The site on bacterial ribosome-recycling factor poses a problem of mixed chemistry. Its helices present a few nonpolar side chains among many acidic, basic and neutral polar ones, so a binder must cover hydrophobic surface while accommodating the charges around it. All structures and binding outcomes described here are computed, not measured.

Target sequence: MDELIKMVVDQAGDHMNKSVKHLILELQKIRAGKASPDMLDGVKVDYYGSETPLNQVANVSATDARTITISPWEKNMIPKIEKAIRDANLGFNPGSDGDAVRVPVPSLTEERRKDLVKQAKALGEHAKVAIRQVRKDSNNELKKLQKEENLSEDMIKQGEAKVQEHTDTYTKQVDDILSEKEAQIMTV

Starting binder sequence: SDYDKLTPAQKAEYDRVAAVVDKFLKLRPGDKPAVRRLAYAQVDDVGFALSQPNPTAADLERARQRKEQIKKLFRKYLPPEQAKELEEKLDQ

Co-folded model of the target and the binder:
Amino acid sequence: MDELIKMVVDQAGDHMNKSVKHLILELQKIRAGKASPDMLDGVKVDYYGSETPLNQVANVSATDARTITISPWEKNMIPKIEKAIRDANLGFNPGSDGDAVRVPVPSLTEERRKDLVKQAKALGEHAKVAIRQVRKDSNNELKKLQKEENLSEDMIKQGEAKVQEHTDTYTKQVDDILSEKEAQIMTV
Amino acid sequence: SDYDKLTPAQKAEYDRVAAVVDKFLKLRPGDKPAVRRLAYAQVDDVGFALSQPNPTAADLERARQRKEQIKKLFRKYLPPEQAKELEEKLDQ
């Protein structure tokens, strides 16, 4: 495969992966029904001037179905951890007992669960639209390369097939991520 | 933009890579629109990889891979001595 075509195809894969990573972060904002440490995966805390993942400055565990407990390695981090959780805008209201930060996770009604699934599916559709836009932009770039570099139609079709292969791969990842989130929301 | 999210060390690395690409695009390869588009796209992807919150080893490896793509692009269009100079400057 021509080197310029390979660069376009590789960039398409990278950009589609960005769309999947963005979806994962957006889905973390949708509260599941059962407490899990991964509900806080996107939270970053100021640790000596460096924005640091929460799990690197604390032990994060679900102590029961309704409570996430955060035990910081350094107790002076408690106020910063509480602030980081509030600032993340995840719908949680953390508190502390001097030794740990506790995050209550309210139960969900069946009607609320169905609404959250609808919201998750909408985010997934937005990610798929973004993936399809990357495919469109990449195929347009391949057509420009064909004209500018006098590349054969066979070379361009090989590039388009590889872009489509990426499209299918990342679209399936979106579907798998949505299925996992839906199961998480509907459980308990 | 993503540049504003970078630490001073990351900004220095991004600016260094961009300056190397700018220098060698002033030569004959820069007359080709495809080379210019693809070179700057790789520079932008270096910036994006470095701008990830808490860059992992995998994010730094992506930035290295983008620099390798820049080397491959310019090897195709530069004389060997100039391509070697570009590669050495990218590896600084």

The starting binder engages the target mainly through its second and third helices. Each variant is compared with the parent sequence, the best design up to that point.

L38W/F48T causes a large decrease in predicted affinity. In the parent, both positions lie in helix 2, with L38 against target L4 and M7, and F48 against target K18. The variant cannot be placed reliably on the target. Tryptophan may crowd its site or threonine may cover too little, but these effects cannot be separated.

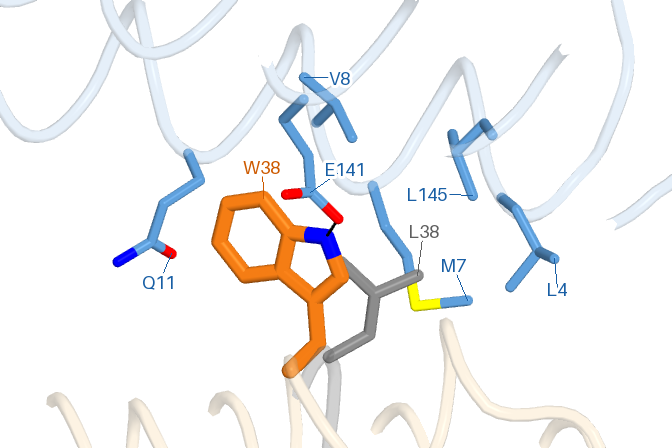
L38W near target L4, M7 and V8, with the old side chain in gray, the new one in orange and target residues in blue. Here and below, any dashes link polar atoms that lie close in one sampled model; a bond that most other predictions lack is treated as absent in the text.

K32M/N54I is predicted to be neutral. Both changes fall in loops. Methionine gives up the salt bridge from K32 to target E149, while I54 reaches target K44 and P53, where asparagine had no stable contact. New packing may offset the lost charge pair.

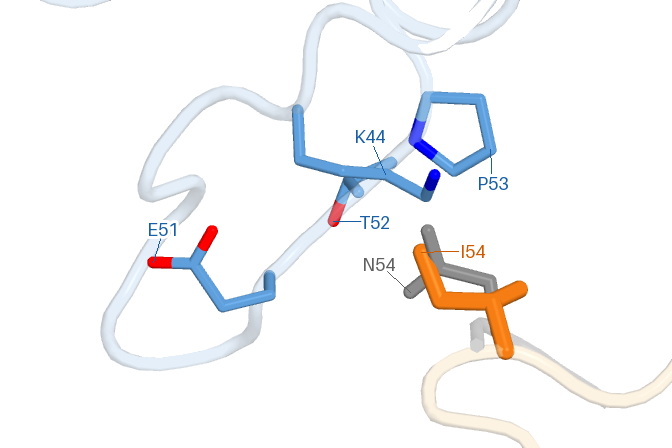
N54I with target K44, E51, T52 and P53.

With L38Q/A41G, computed binding is essentially unchanged. Glutamine lies against target L4 and M7 as leucine did, suggesting that a flexible polar side chain can serve here. Glycine loses the backbone hydrogen bond from A41 to target Q11, while binder D59 and K72 gain salt bridges to target K21 and E3.

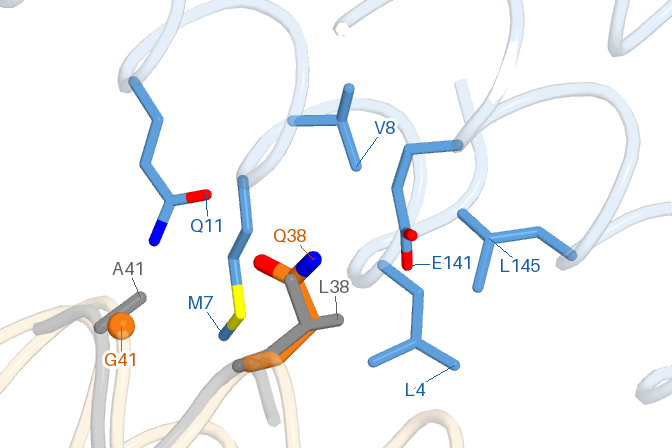
L38Q/A41G with target L4, M7, V8 and Q11.

Predicted affinity decreases with L38H/Q42M. Both original helix 2 residues contact target M7, and the variant has no dependable bound structure. Like tryptophan, histidine puts a rigid ring at position 38, which may fit poorly, although Q42M could also be responsible.

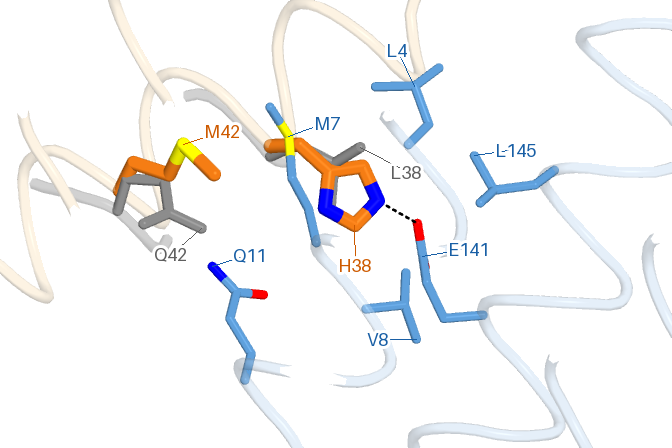
L38H/Q42M with target L4, M7, V8 and Q11.

The predicted effect of D45S is strongly positive. In helix 2, aspartate hydrogen-bonds to target Q11 and H15 and pairs with target K18, but it also sits close to the negative charge of target D14. Serine instead hydrogen-bonds to D14, and binder L38 and Q42 gain hydrogen bonds to Q11. Replacing repulsion with a hydrogen bond appears to outweigh the lost salt bridge. This variant becomes the parent sequence.

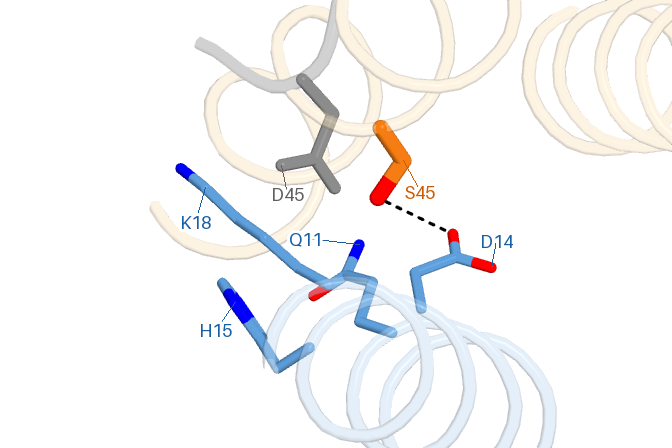
D45S with target Q11, D14, H15 and K18.

L38S/R66F is predicted to be deleterious. Leucine packs against target L4 and V8, whereas the short serine only grazes that patch. In helix 3, phenylalanine rests on target D14 but cannot reproduce the arginine's salt bridges to target D10 and D14. Either loss could account for the result.

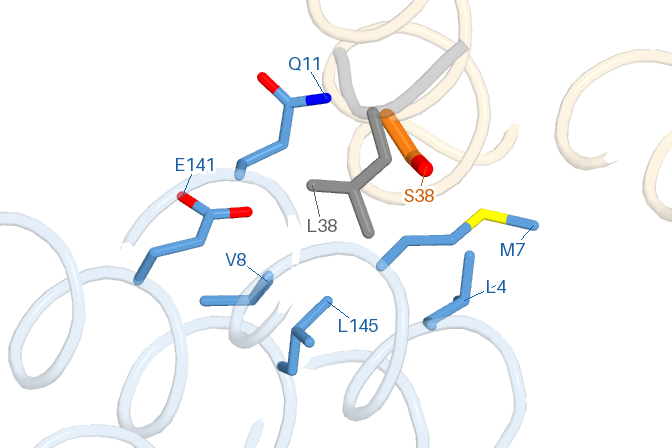
L38S with target L4, M7, V8 and Q11.

F48L leaves predicted affinity about the same. Leucine keeps the contact with target K18 and adds one with target H15, so an aromatic ring seems unnecessary for covering this surface.

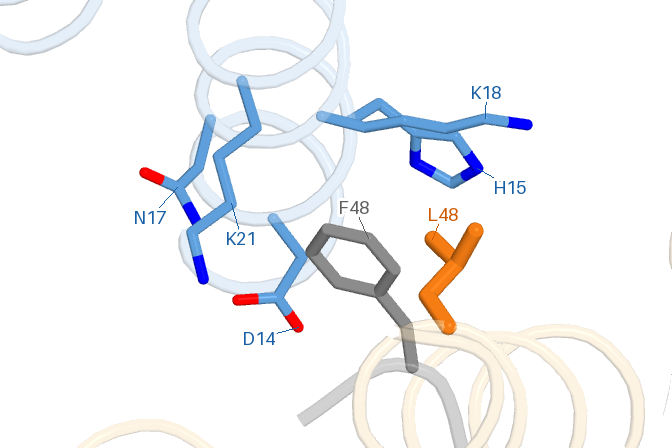
F48L with target D14, H15, K18 and K21.

Computed binding goes up with Q42L/F48M. Position 42 loses its hydrogen bond to target Q11 and now only brushes target M7, while M48 spans target H15 and K18. Farther along the interface, binder K32, A34 and V35 gain contacts around target L145 and E148. Because leucine at 48 made similar contacts without a predicted gain, the local packing does not readily explain the result. Both changes are carried forward.

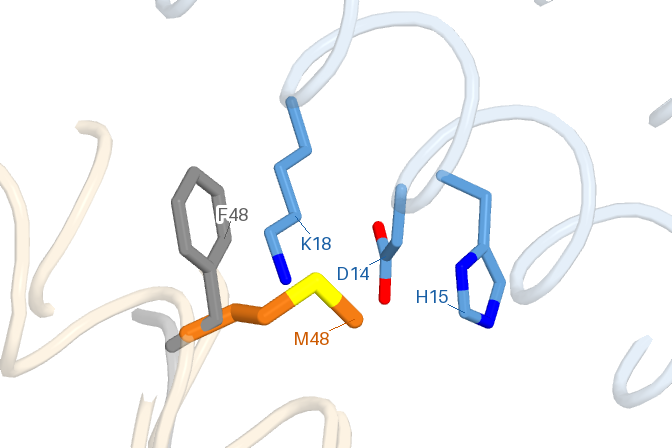
F48M with target D14, H15 and K18, with the old binder superimposed on the new pose.

T7S/K76R has little predicted effect. Binder position 7, in a loop, makes no lasting target contact with either side chain. In helix 3, R76 retains the lysine's packing on target L4 and adds a salt bridge to target D2, a pairing that may be too exposed to contribute much.

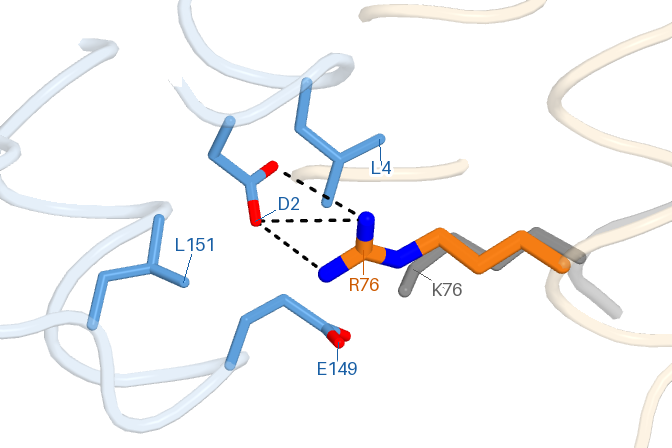
K76R with target D2, L4 and E149.

For S51T/Q69K, the predicted effect is strongly negative. Position 51 in helix 2 stays clear of the target. In helix 3, Q69 packs on target M7 and hydrogen-bonds to target D10, and lysine keeps the packing while forming a salt bridge to D10. These apparently favorable contacts do not explain the decline.

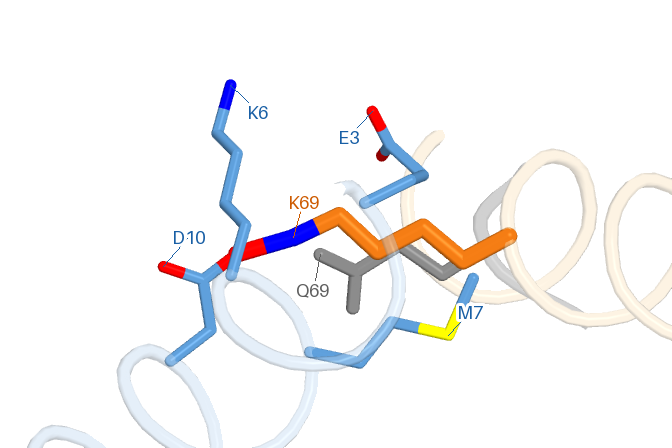
Q69K with target E3, K6, M7 and D10.

Predicted affinity decreases for P8Q/L73F. Binder position 8, in helix 1, has no stable target contact before or after. In helix 3, phenylalanine extends the leucine's contact with target M7 to target L4. The added packing leaves the result unexplained, though ring bulk or loss of the proline could carry a cost.

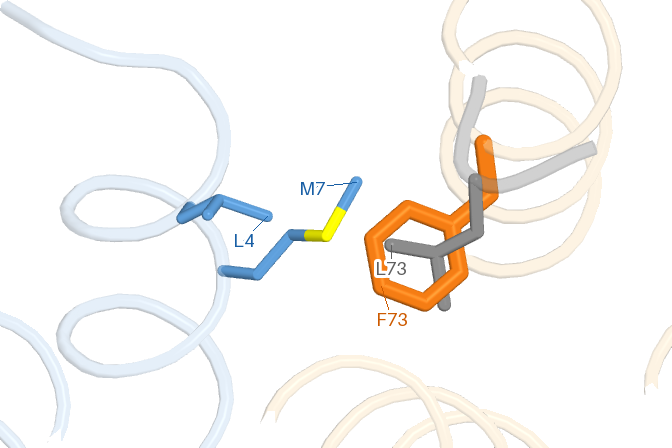
L73F with target L4 and M7.

With V35Q/L42F, computed binding goes down sharply. The backbone hydrogen bond from V35 in helix 2 to target E148 disappears, as does the packing of binder K32 on E148 and A34 on target L145. F42 contacts target M7 and Q11 more fully than leucine did. Either larger side chain might unseat the start of helix 2.

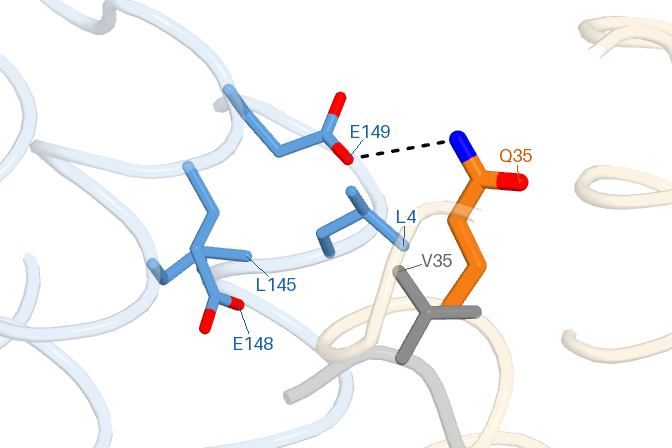
V35Q with target L4, L145, E148 and E149.

A41R/Q65E is predicted to be beneficial. Alanine only packs against target Q11, whereas arginine also hydrogen-bonds to it, and binder L42, S45 and M48 gain packing on target M7 or D14. Position 65 in helix 3 makes no persistent target contact. The arginine is the more apparent explanation, but neither change is tested alone. The pair enters the parent sequence.

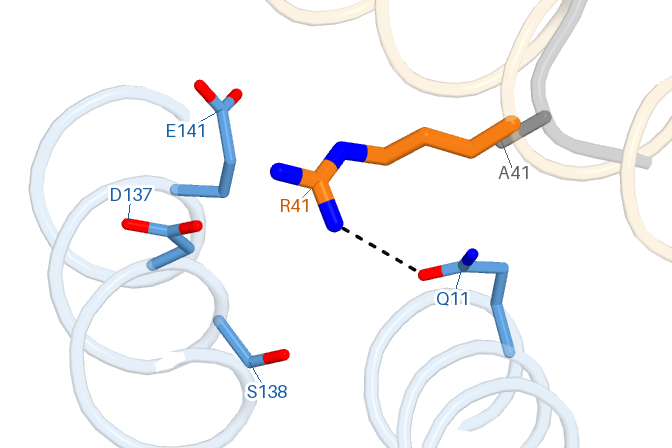
A41R with target Q11, D137, S138 and E141.

The binder change D2N is predicted to be neutral. It removes a salt bridge between this loop residue and target K18, which suggests that the pairing adds little.

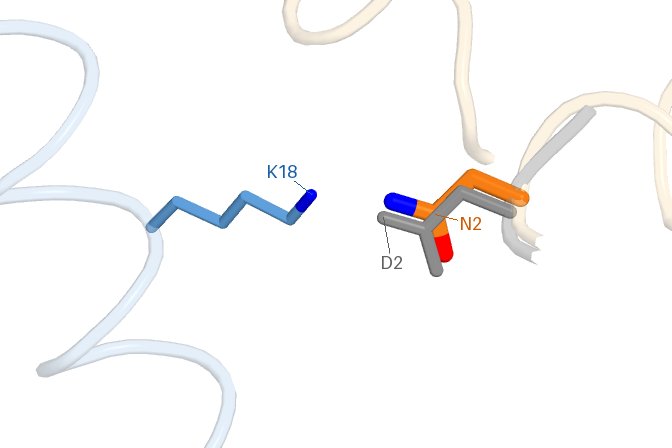
D2N with target K18.

Computed binding holds roughly steady with K32R/M48F. Arginine preserves the lysine's packing on target E148 and its salt bridge to target E149. Methionine covers target D14, H15 and K18, while phenylalanine shifts toward target N17 and K21 and keeps K18. Position 48 thus seems to accept several sizable hydrophobic side chains.

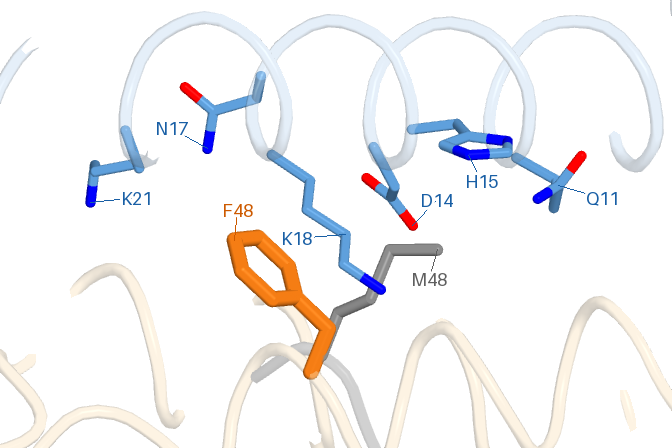
M48F with target D14, H15, N17, K18 and K21.

The best design carries A41R/Q42L/D45S/F48M/Q65E. Its predicted affinity is far higher than that of the starting binder, and its interface is modelled with confidence.

Final binder sequence: SDYDKLTPAQKAEYDRVAAVVDKFLKLRPGDKPAVRRLAYRLVDSVGMALSQPNPTAADLERARERKEQIKKLFRKYLPPEQAKELEEKLDQ

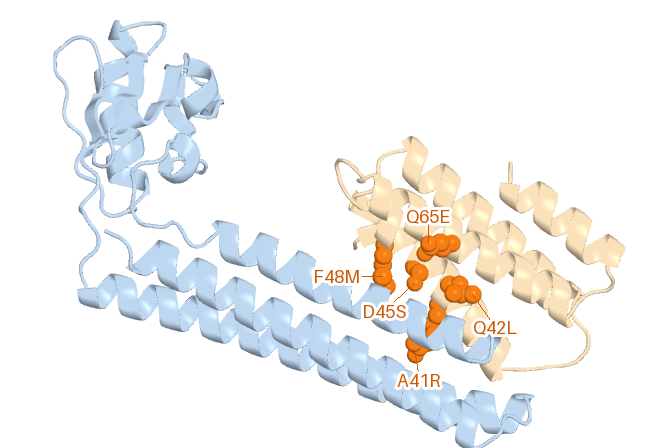
The final complex, with the target in pale blue, the binder in pale orange and side chains that differ from the start as orange spheres.

The predictions favor a binder that covers target L4, M7 and V8 with medium-sized side chains, here L38, L42 and L73. Glutamine is tolerated at 38, whereas variants with rings at any of these positions, or serine at 38, lose predicted affinity, always alongside a second change. The clearest preference is for a small, uncharged hydrogen-bonding residue at 45 in place of an acid facing target D14.

Around this center, the favored design places a long hydrogen-bond donor at 41 toward target Q11 and a sizable hydrophobic residue at 48 over target K18. Binder R62 and R66 pair with target D14, and a neutral Q69 meets target D10. Compact A34 and V35 let the backbone of helix 2 approach target E148, flanked by basic K32 and R37 facing target E149 and E141. Glutamine at 35 and lysine at 69 warrant caution, and an added salt bridge or larger side chain does not by itself predict tighter binding.